Biochemist: The target is a polyketide cyclase from Mycobacteriales, or possibly one domain of it, and the binder is a 90-residue minibinder.

The target sequence is MGIVTTSSETAFPQSAETVYDFVTNPANWTKTYPGSAHIEGLPDRLPLQVGDTWSEAGPDGQQIYTWHLAIAMRPRLWVFNSVGRLGHDRDGNGGMDGRITVQYQFTRPGPDVTLFSRTMTIEAYKESPLPDALFRIVNPANIDRYHAAVARELAGV

The starting binder is MSENSMSLIIDLKKAVNGDYKLIVRWKTKNKEKLKELEKLIKELNDEVKIEREKLGEFAIVDLEVNVPASKKKKLSEVFDRLVELVKKYN

Computed backbone of the complex, before any changes:
């Protein structure tokens, strides 16, 4: 069994509510998170509610994840996960069996700063190492690209 | 369930100032892989914290290293090699 955890903390000048509302809307993931290309099945309403589900796929539509919102405490905490077959193709083949849990935390150390803490934990249920595709999504370069993209989007709001 | 299974934990944390902390814990029967892991992680910083244990037939290495923001490109390269190390020697 293998576990890969990546976490990051970054500062934004916007309010916790503004940062929260942007990053917890999965429709925004395709313009900020490397490798996120398609979001489907979102409810027509925001904010999302605990129990809501949606799917996410890569650029070729082949690395599919079904997400489930487990905790939503606006604007401080947002936790979602996917359990079962992760990163499979359109036919349900490939990927791995496991769990991905993502936790967003938002704190305000001062009036003009929000700290956004993001933790992703990937658990493989098999004894072999995690698939290469999942190791790529936790690579430090992807974390940097994500934070820069979120900062750019929030500045344009 | 089984205390006799291999396990691997990789924890990469990025602080707000851009510095990283990397933690790797690897429980394996292959002691040579653990030596290669230690050598690889020391490329990031000579001041790596290392704890070594035994659990039956397994050896366990727990590594913690701080990586300054200025070395983030090196960290990304080492991370790719870490992936190959754990994949190739399972």
């Amino acid at each position: 069994m293998g576990i890969v955890t990546t976490s990051s903390e970054t500062a934004f000048p916007q309010s916790a509510e503004t940062v929260y509302d942007f990053v917890t809307n999965p429709a925004n993931w395709t313009k900020t998170y490397p490798g996120s290309a398609h979001i489907e099945g979102l409810p027509d309403r925001l904010p999302l509610q605990v129990g809501d589900t949606w799917s996410e796929a890569g650029p070729d539509g082949q690395q599919i994840y079904t997400w489930h919102l487990a905790i939503a405490m606006r604007p401080r905490l947002w936790v979602f996960n996917s359990v079962g077959r992760l990163g499979h193709d359109r036919d349900g083949n490939g990927g791995m069996d496991g769990r991905i849990t993502v936790q967003y935390q938002f704190t305000r150390p001062g009036p003009d700063v929000t700290l956004f803490s993001r933790t992703m934990t990937i658990e493989a249920y098999k004894e072999s190492p995690l698939p290469d595709a999942l190791f790529r999504i936790v690579n430090p370069a992807n974390i940097d690209r994500y934070h820069a993209a979120v900062a750019r989007e929030l500045a344009g709001v | 369930m089984s205390e006799n299974s291999m396990s691997l934990i990789i924890d990469l944390k990025k602080a707000v100032n851009g510095d990283y902390k990397l933690i790797v814990r690897w429980k394996t029967k292959n002691k040579e892989k653990l030596k290669e892991l230690e050598k690889l992680i020391k490329e990031l910083n000579d001041e790596v914290k290392i704890e070594r244990e035994k659990l039956g037939e397994f050896a366990i290495v727990d590594l913690e290293v701080n990586v300054p923001a200025s070395k983030k490109k090196k960290l990304s390269e080492v991370f790719d090699r870490l992936v190959e190390l754990v994949k190739k020697y399972n």

Where do they meet?

Structural biologist: The site combines the target's N-terminal strand, roughly Gly2 to Ala11, with a mostly helical patch that includes Phe135, Val138, Asn139, Pro140 and Asp144. The binder's first strand pairs with the target strand through backbone hydrogen bonds, and its second helix covers the patch. All structures, and all judgments of whether binding rises, falls or holds, are computed rather than measured.

Biochemist: Each trial mutates the parent, meaning the best binder so far. What happens with aspartate 11 to asparagine?

Structural biologist: Asp11, in the binder's first strand, rests against target Thr5. Predicted binding is essentially unchanged, so the parent stays. Asn11 keeps that contact, although binder Val16 loses target Ala11. The negative charge seems to matter little here.

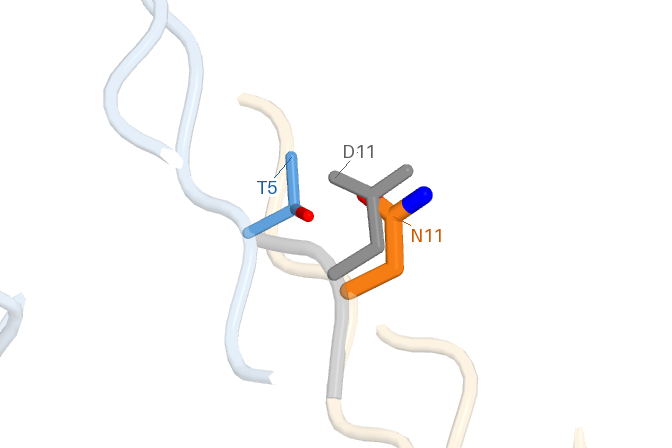
Binder aspartate 11 to asparagine beside target Thr5, with the old side chain gray, the new one orange and the target blue. In every panel, a dashed line is a polar contact in that particular model; only those that persist from model to model count as bonds in the text.

Biochemist: What about leucine 8 to valine?

Structural biologist: Leu8, on the same strand, hydrogen-bonds through its backbone to target Ile3. The mutant is predicted to bind about as well, and is not kept. Val8 preserves the pairing, while binder Lys87 replaces binder Phe79 against target Phe135. In this parent, at least, the shorter side chain appears to be accommodated.

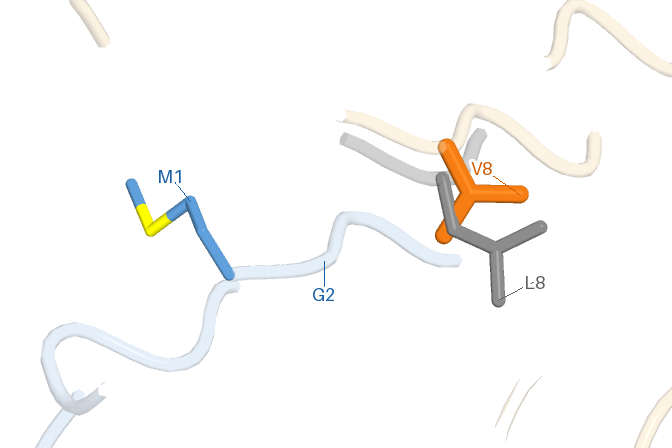
Binder leucine 8 to valine, with target Met1 and Gly2.

Biochemist: And tryptophan 26 to phenylalanine?

Structural biologist: Trp26 lies in the binder's second strand and has no lasting contact with the target. The mutation is predicted to stabilize the complex, and this design becomes the parent. Phe26 does not engage the target either, and binder Val16 loses target Thr10 and Ala11, so the contacts don't explain the gain. Perhaps the smaller ring fits the binder's own fold better.

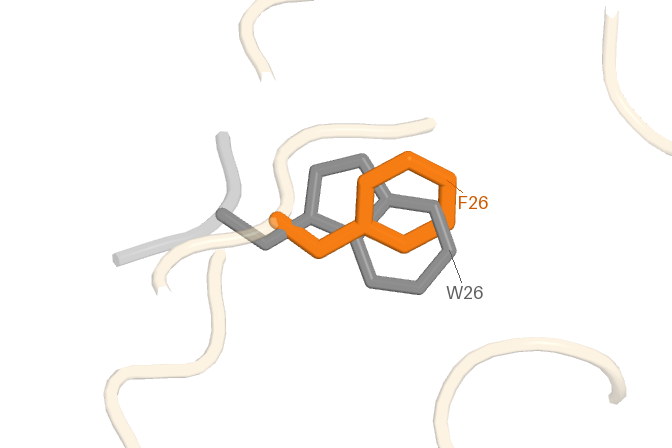
Binder tryptophan 26 to phenylalanine, with no target residue near enough to draw.

Biochemist: How does valine 16 to lysine fare?

Structural biologist: Val16, in the loop after the binder's first strand, leans on target Glu9. Predicted binding is weaker, and valine stays. Lys16 only grazes the glutamate, despite their opposite charges. A long, flexible side chain may settle here less readily than a compact, nonpolar one.

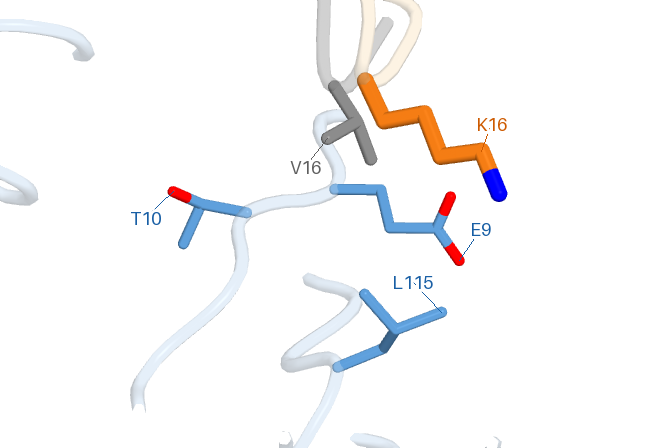
Binder valine 16 to lysine, with target Glu9, Thr10 and Leu115.

Biochemist: And valine 16 to proline?

Structural biologist: This again replaces the valine lying against target Glu9. Expected affinity is about the same, so the parent stands. Pro16 just brushes target Ala11, and the binder shifts. Its Leu8 gains a backbone hydrogen bond to target Thr5, its Leu12 loses one there, and its Ile10 trades target Ile3 for Ser7. The strand seems to slide into a comparable pairing.

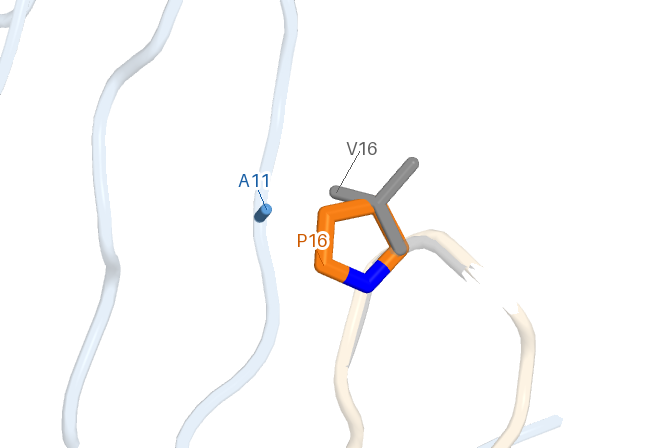
Binder valine 16 to proline near target Ala11, with the old binder laid onto the new pose.

Biochemist: What does valine 86 to methionine do?

Structural biologist: Val86, late in the binder's second helix, hardly reaches target Phe135. The modelled interface neither improves nor deteriorates appreciably, and the mutation is left behind. Met86 lies against target Gly2, Val4 and Phe135, while binder Leu12 and Phe79 gain contacts along the target strand. The cost of ordering a flexible methionine may offset the extra packing.

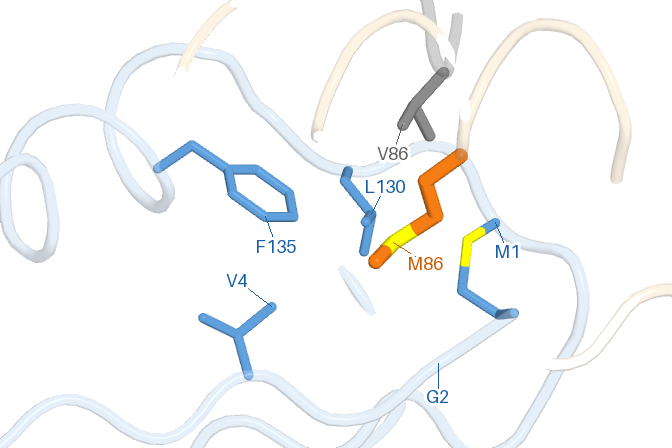
Binder valine 86 to methionine, with target Met1, Gly2, Val4, Leu130 and Phe135.

Biochemist: What about valine 16 to serine?

Structural biologist: The parent's Val16 still sits against target Glu9. The serine variant is predicted to bind worse and is dropped. Ser16 maintains the contact, so touching the glutamate is apparently not enough. Taken with lysine and proline, this suggests that the loop prefers a compact, nonpolar residue.

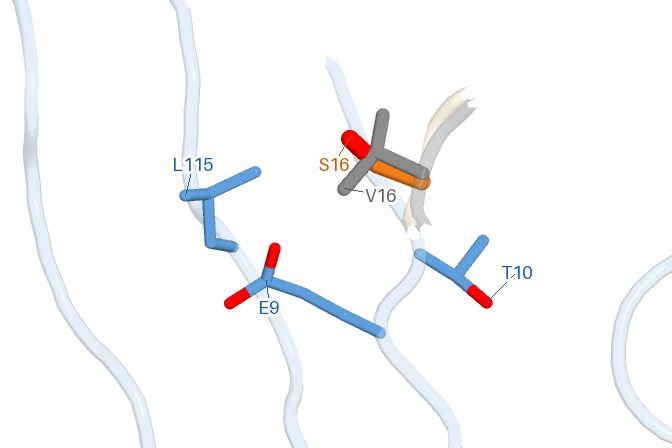
Binder valine 16 to serine, with target Glu9, Thr10 and Leu115.

Biochemist: And isoleucine 10 to arginine?

Structural biologist: Ile10, in the binder's first strand, pairs with the backbone of target Ile3 and Thr5, while its side chain meets target Val4 and Phe135. The mutation is predicted to destabilize the complex severely, so isoleucine stays. The mutant cannot be placed reliably, which leaves its contacts unknown. Most likely, a long, charged side chain is a poor match for those hydrophobic neighbors.

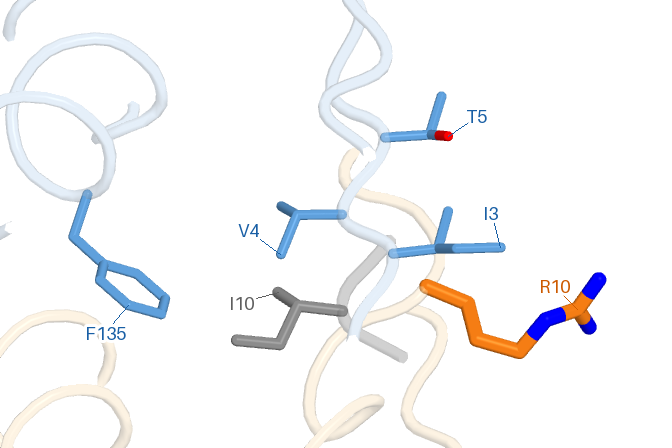
Binder isoleucine 10 to arginine, with target Ile3, Val4, Thr5 and Phe135.

Biochemist: What comes of aspartate 80 to glycine?

Structural biologist: Asp80, on the binder's second helix, hydrogen-bonds to target Asn139. Predicted binding holds roughly level, and the parent is retained. Gly80 makes no persistent contact, but binder Ser76 gains a hydrogen bond to the backbone of target Ala141, and binder Leu12 and Val16 reach target Thr6 and Thr10, respectively. These may compensate, or the original bond may contribute little.

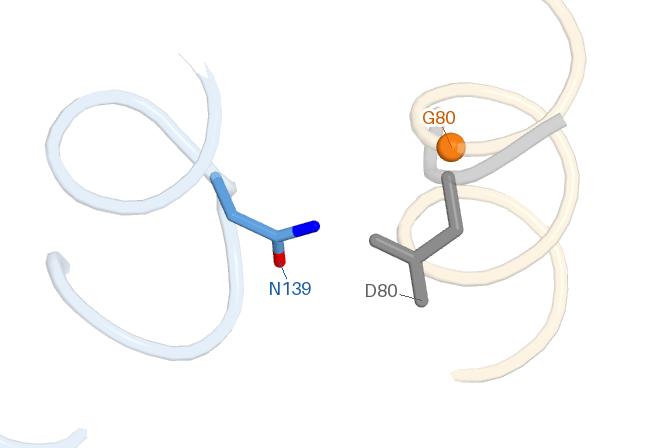
Binder aspartate 80 to glycine, with target Asn139.

Biochemist: How about methionine 6 to isoleucine?

Structural biologist: Met6, in the loop before the binder's first strand, has only a glancing contact with target Met1. The change is expected to reduce affinity and is not adopted. Ile6 has no steady hold on the target, although binder Leu12 picks up target Thr6 and binder Asn90 picks up target Pro129. These contacts offer no clear explanation.

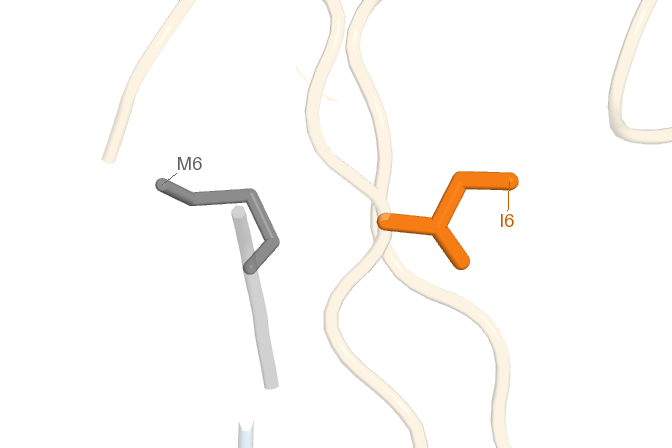
Binder methionine 6 to isoleucine, with the old binder laid onto the new pose and no target residue near enough to draw.

Biochemist: And leucine 12 to phenylalanine?

Structural biologist: Leu12, in the binder's first strand, pairs with the backbone of target Thr5 and Ser7 and touches target Pro140. The modelled interface deteriorates, so leucine remains. Phe12 keeps those contacts and adds target Thr6 and Val138, but binder Tyr20 loses its hydrogen bond to target Asp144. The ring may crowd its neighbors, costing more than the added packing returns.

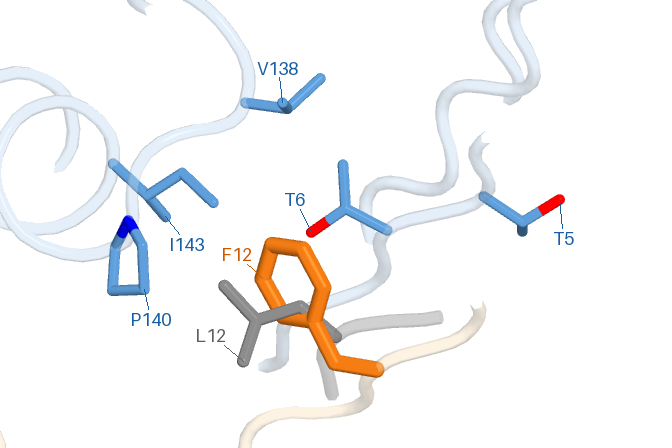
Binder leucine 12 to phenylalanine, with target Thr5, Thr6, Val138, Pro140 and Ile143.

Biochemist: What does leucine 8 to valine do now that the parent carries Phe26?

Structural biologist: Binder Leu8 still pairs with the backbone of target Ile3. This time predicted binding is weaker, and the parent stays. Val8 retains the pairing, so the contacts don't account for the loss. Since the same mutation is neutral in the starting binder, its effect may depend on the residue at position 26.

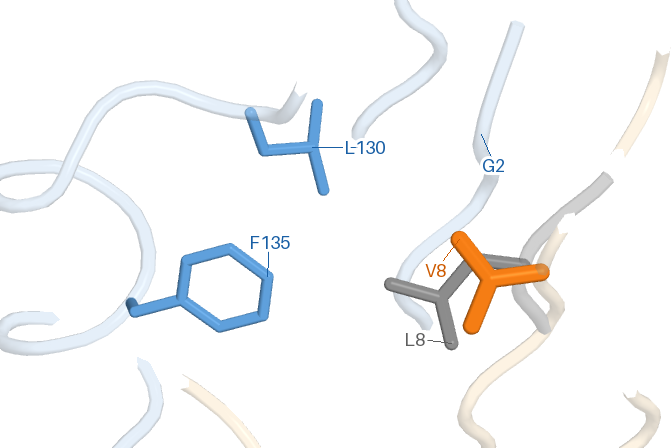
Binder leucine 8 to valine, with target Gly2, Leu130 and Phe135.

Biochemist: What about phenylalanine 79 to tryptophan?

Structural biologist: Phe79, on the binder's second helix, covers target Val138, Asn139 and Pro140. The mutation is expected to enhance affinity and joins Phe26 in the parent. Trp79 keeps those contacts, extends to target Val4 and Phe135, and hydrogen-bonds to the latter's backbone. Elsewhere, binder Ser76 bonds to the backbone of target Ala141 and binder Val16 meets target Thr10, while binder Lys72 loses its salt bridge to target Asp144. The indole probably helps by spanning the target's strand and helical patch, and by offering an NH donor that phenylalanine lacks.

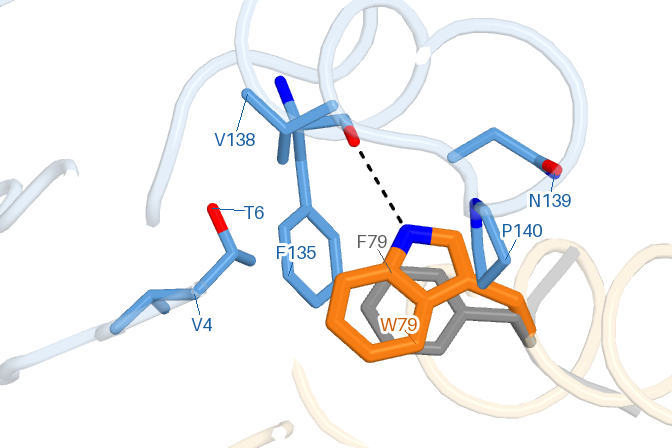
Binder phenylalanine 79 to tryptophan, with target Val4, Thr6, Phe135, Val138, Asn139 and Pro140.

Biochemist: How does tyrosine 20 to aspartate fare?

Structural biologist: Tyr20, in the binder's second strand, rests on target Pro140 and hydrogen-bonds to target Asp144. The mutant is predicted to bind far worse and is discarded. Asp20 holds neither contact, and binder Trp79 loses its packing against target Phe135 and Asn139, although the binder's first strand gains some contacts. Aspartate is probably too short to replace the ring, and its charge may repel target Asp144.

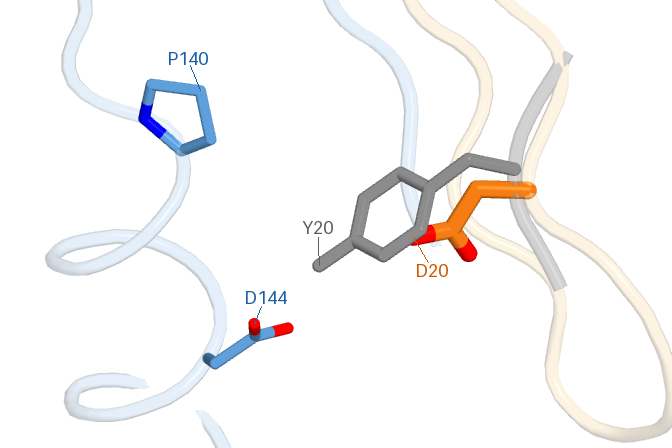
Binder tyrosine 20 to aspartate, with target Pro140 and Asp144.

Biochemist: And valine 83 to glycine?

Structural biologist: Val83, a helical turn beyond Trp79 in the binder, contacts target Phe135. Predicted binding is stronger, making this the new parent. Gly83 scarcely meets that ring, but binder Leu82 now lies against it. Binder Trp79 also reaches target Thr6 and binder Lys87 reaches target Pro129, while binder Val16 loses target Thr10. Glycine usually costs helix stability, but here removing the side chain may let its neighbors settle closer to the target.

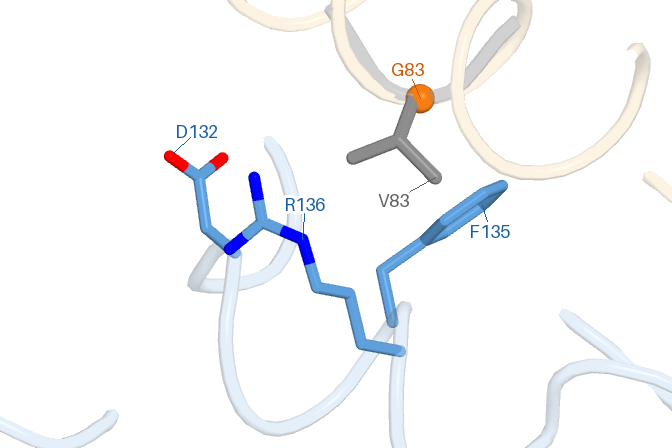
Binder valine 83 to glycine, with target Asp132, Phe135 and Arg136.

Biochemist: What happens with lysine 88 to asparagine?

Structural biologist: Lys88, in the binder's C-terminal loop, lightly brushes target Pro129. Expected affinity is much the same, so lysine stays. Asn88 makes no lasting contact, binder Lys87 and Tyr89 come away from target Pro129, and binder Met6 gains target Gly2. The tail seems able to rearrange at little cost.

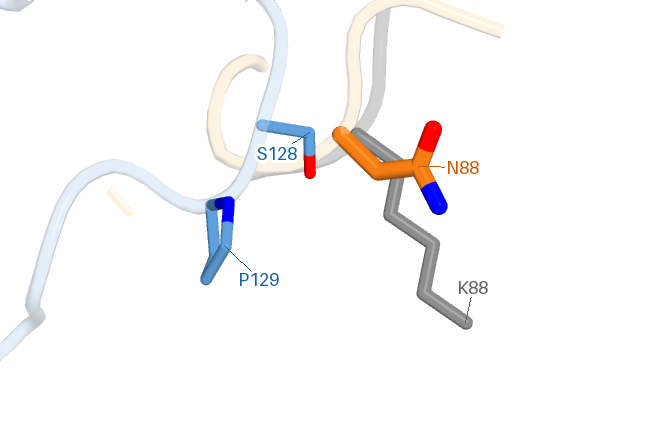
Binder lysine 88 to asparagine, with target Ser128 and Pro129.

Biochemist: Which design is best overall?

Structural biologist: The one combining tryptophan 26 to phenylalanine, phenylalanine 79 to tryptophan and valine 83 to glycine. It is predicted to bind far better than the start, and its interface is modelled with confidence.

Its sequence is MSENSMSLIIDLKKAVNGDYKLIVRFKTKNKEKLKELEKLIKELNDEVKIEREKLGEFAIVDLEVNVPASKKKKLSEVWDRLGELVKKYN

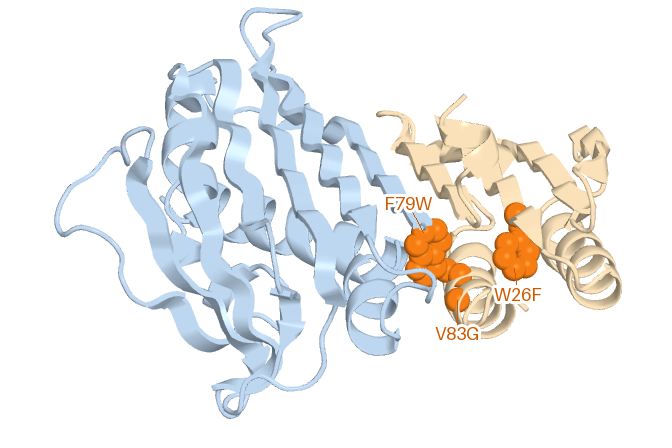
The whole final complex, with the target pale blue, the binder pale orange and the side chains that differ from the start as orange spheres.

Biochemist: So what does this target want from a binder?

Structural biologist: The predictions favor a strand that pairs with the target's N-terminal strand through binder positions 8, 10, 12 and 14. Along it, they favor hydrophobic isoleucine at 10, leucine over phenylalanine at 12, and leucine as the safer choice at 8. Binder Tyr20 suits target Pro140 and Asp144, offering a ring to one and a hydroxyl to the other.

On the binder's helix, they favor tryptophan at 79, for broad packing and a hydrogen bond to the target backbone, and alongside it glycine over valine at 83. Away from the interface, phenylalanine is preferred to tryptophan at 26.

They argue most strongly against arginine at binder position 10 and aspartate at 20, and also against lysine or serine at 16 and isoleucine at 6. Extra contacts alone do not ensure stronger predicted binding, as methionine at 86 and phenylalanine at 12 show. What the predictions favor is well-fitted hydrophobic packing around target Val4, Phe135 and Pro140, with the strand pairing intact.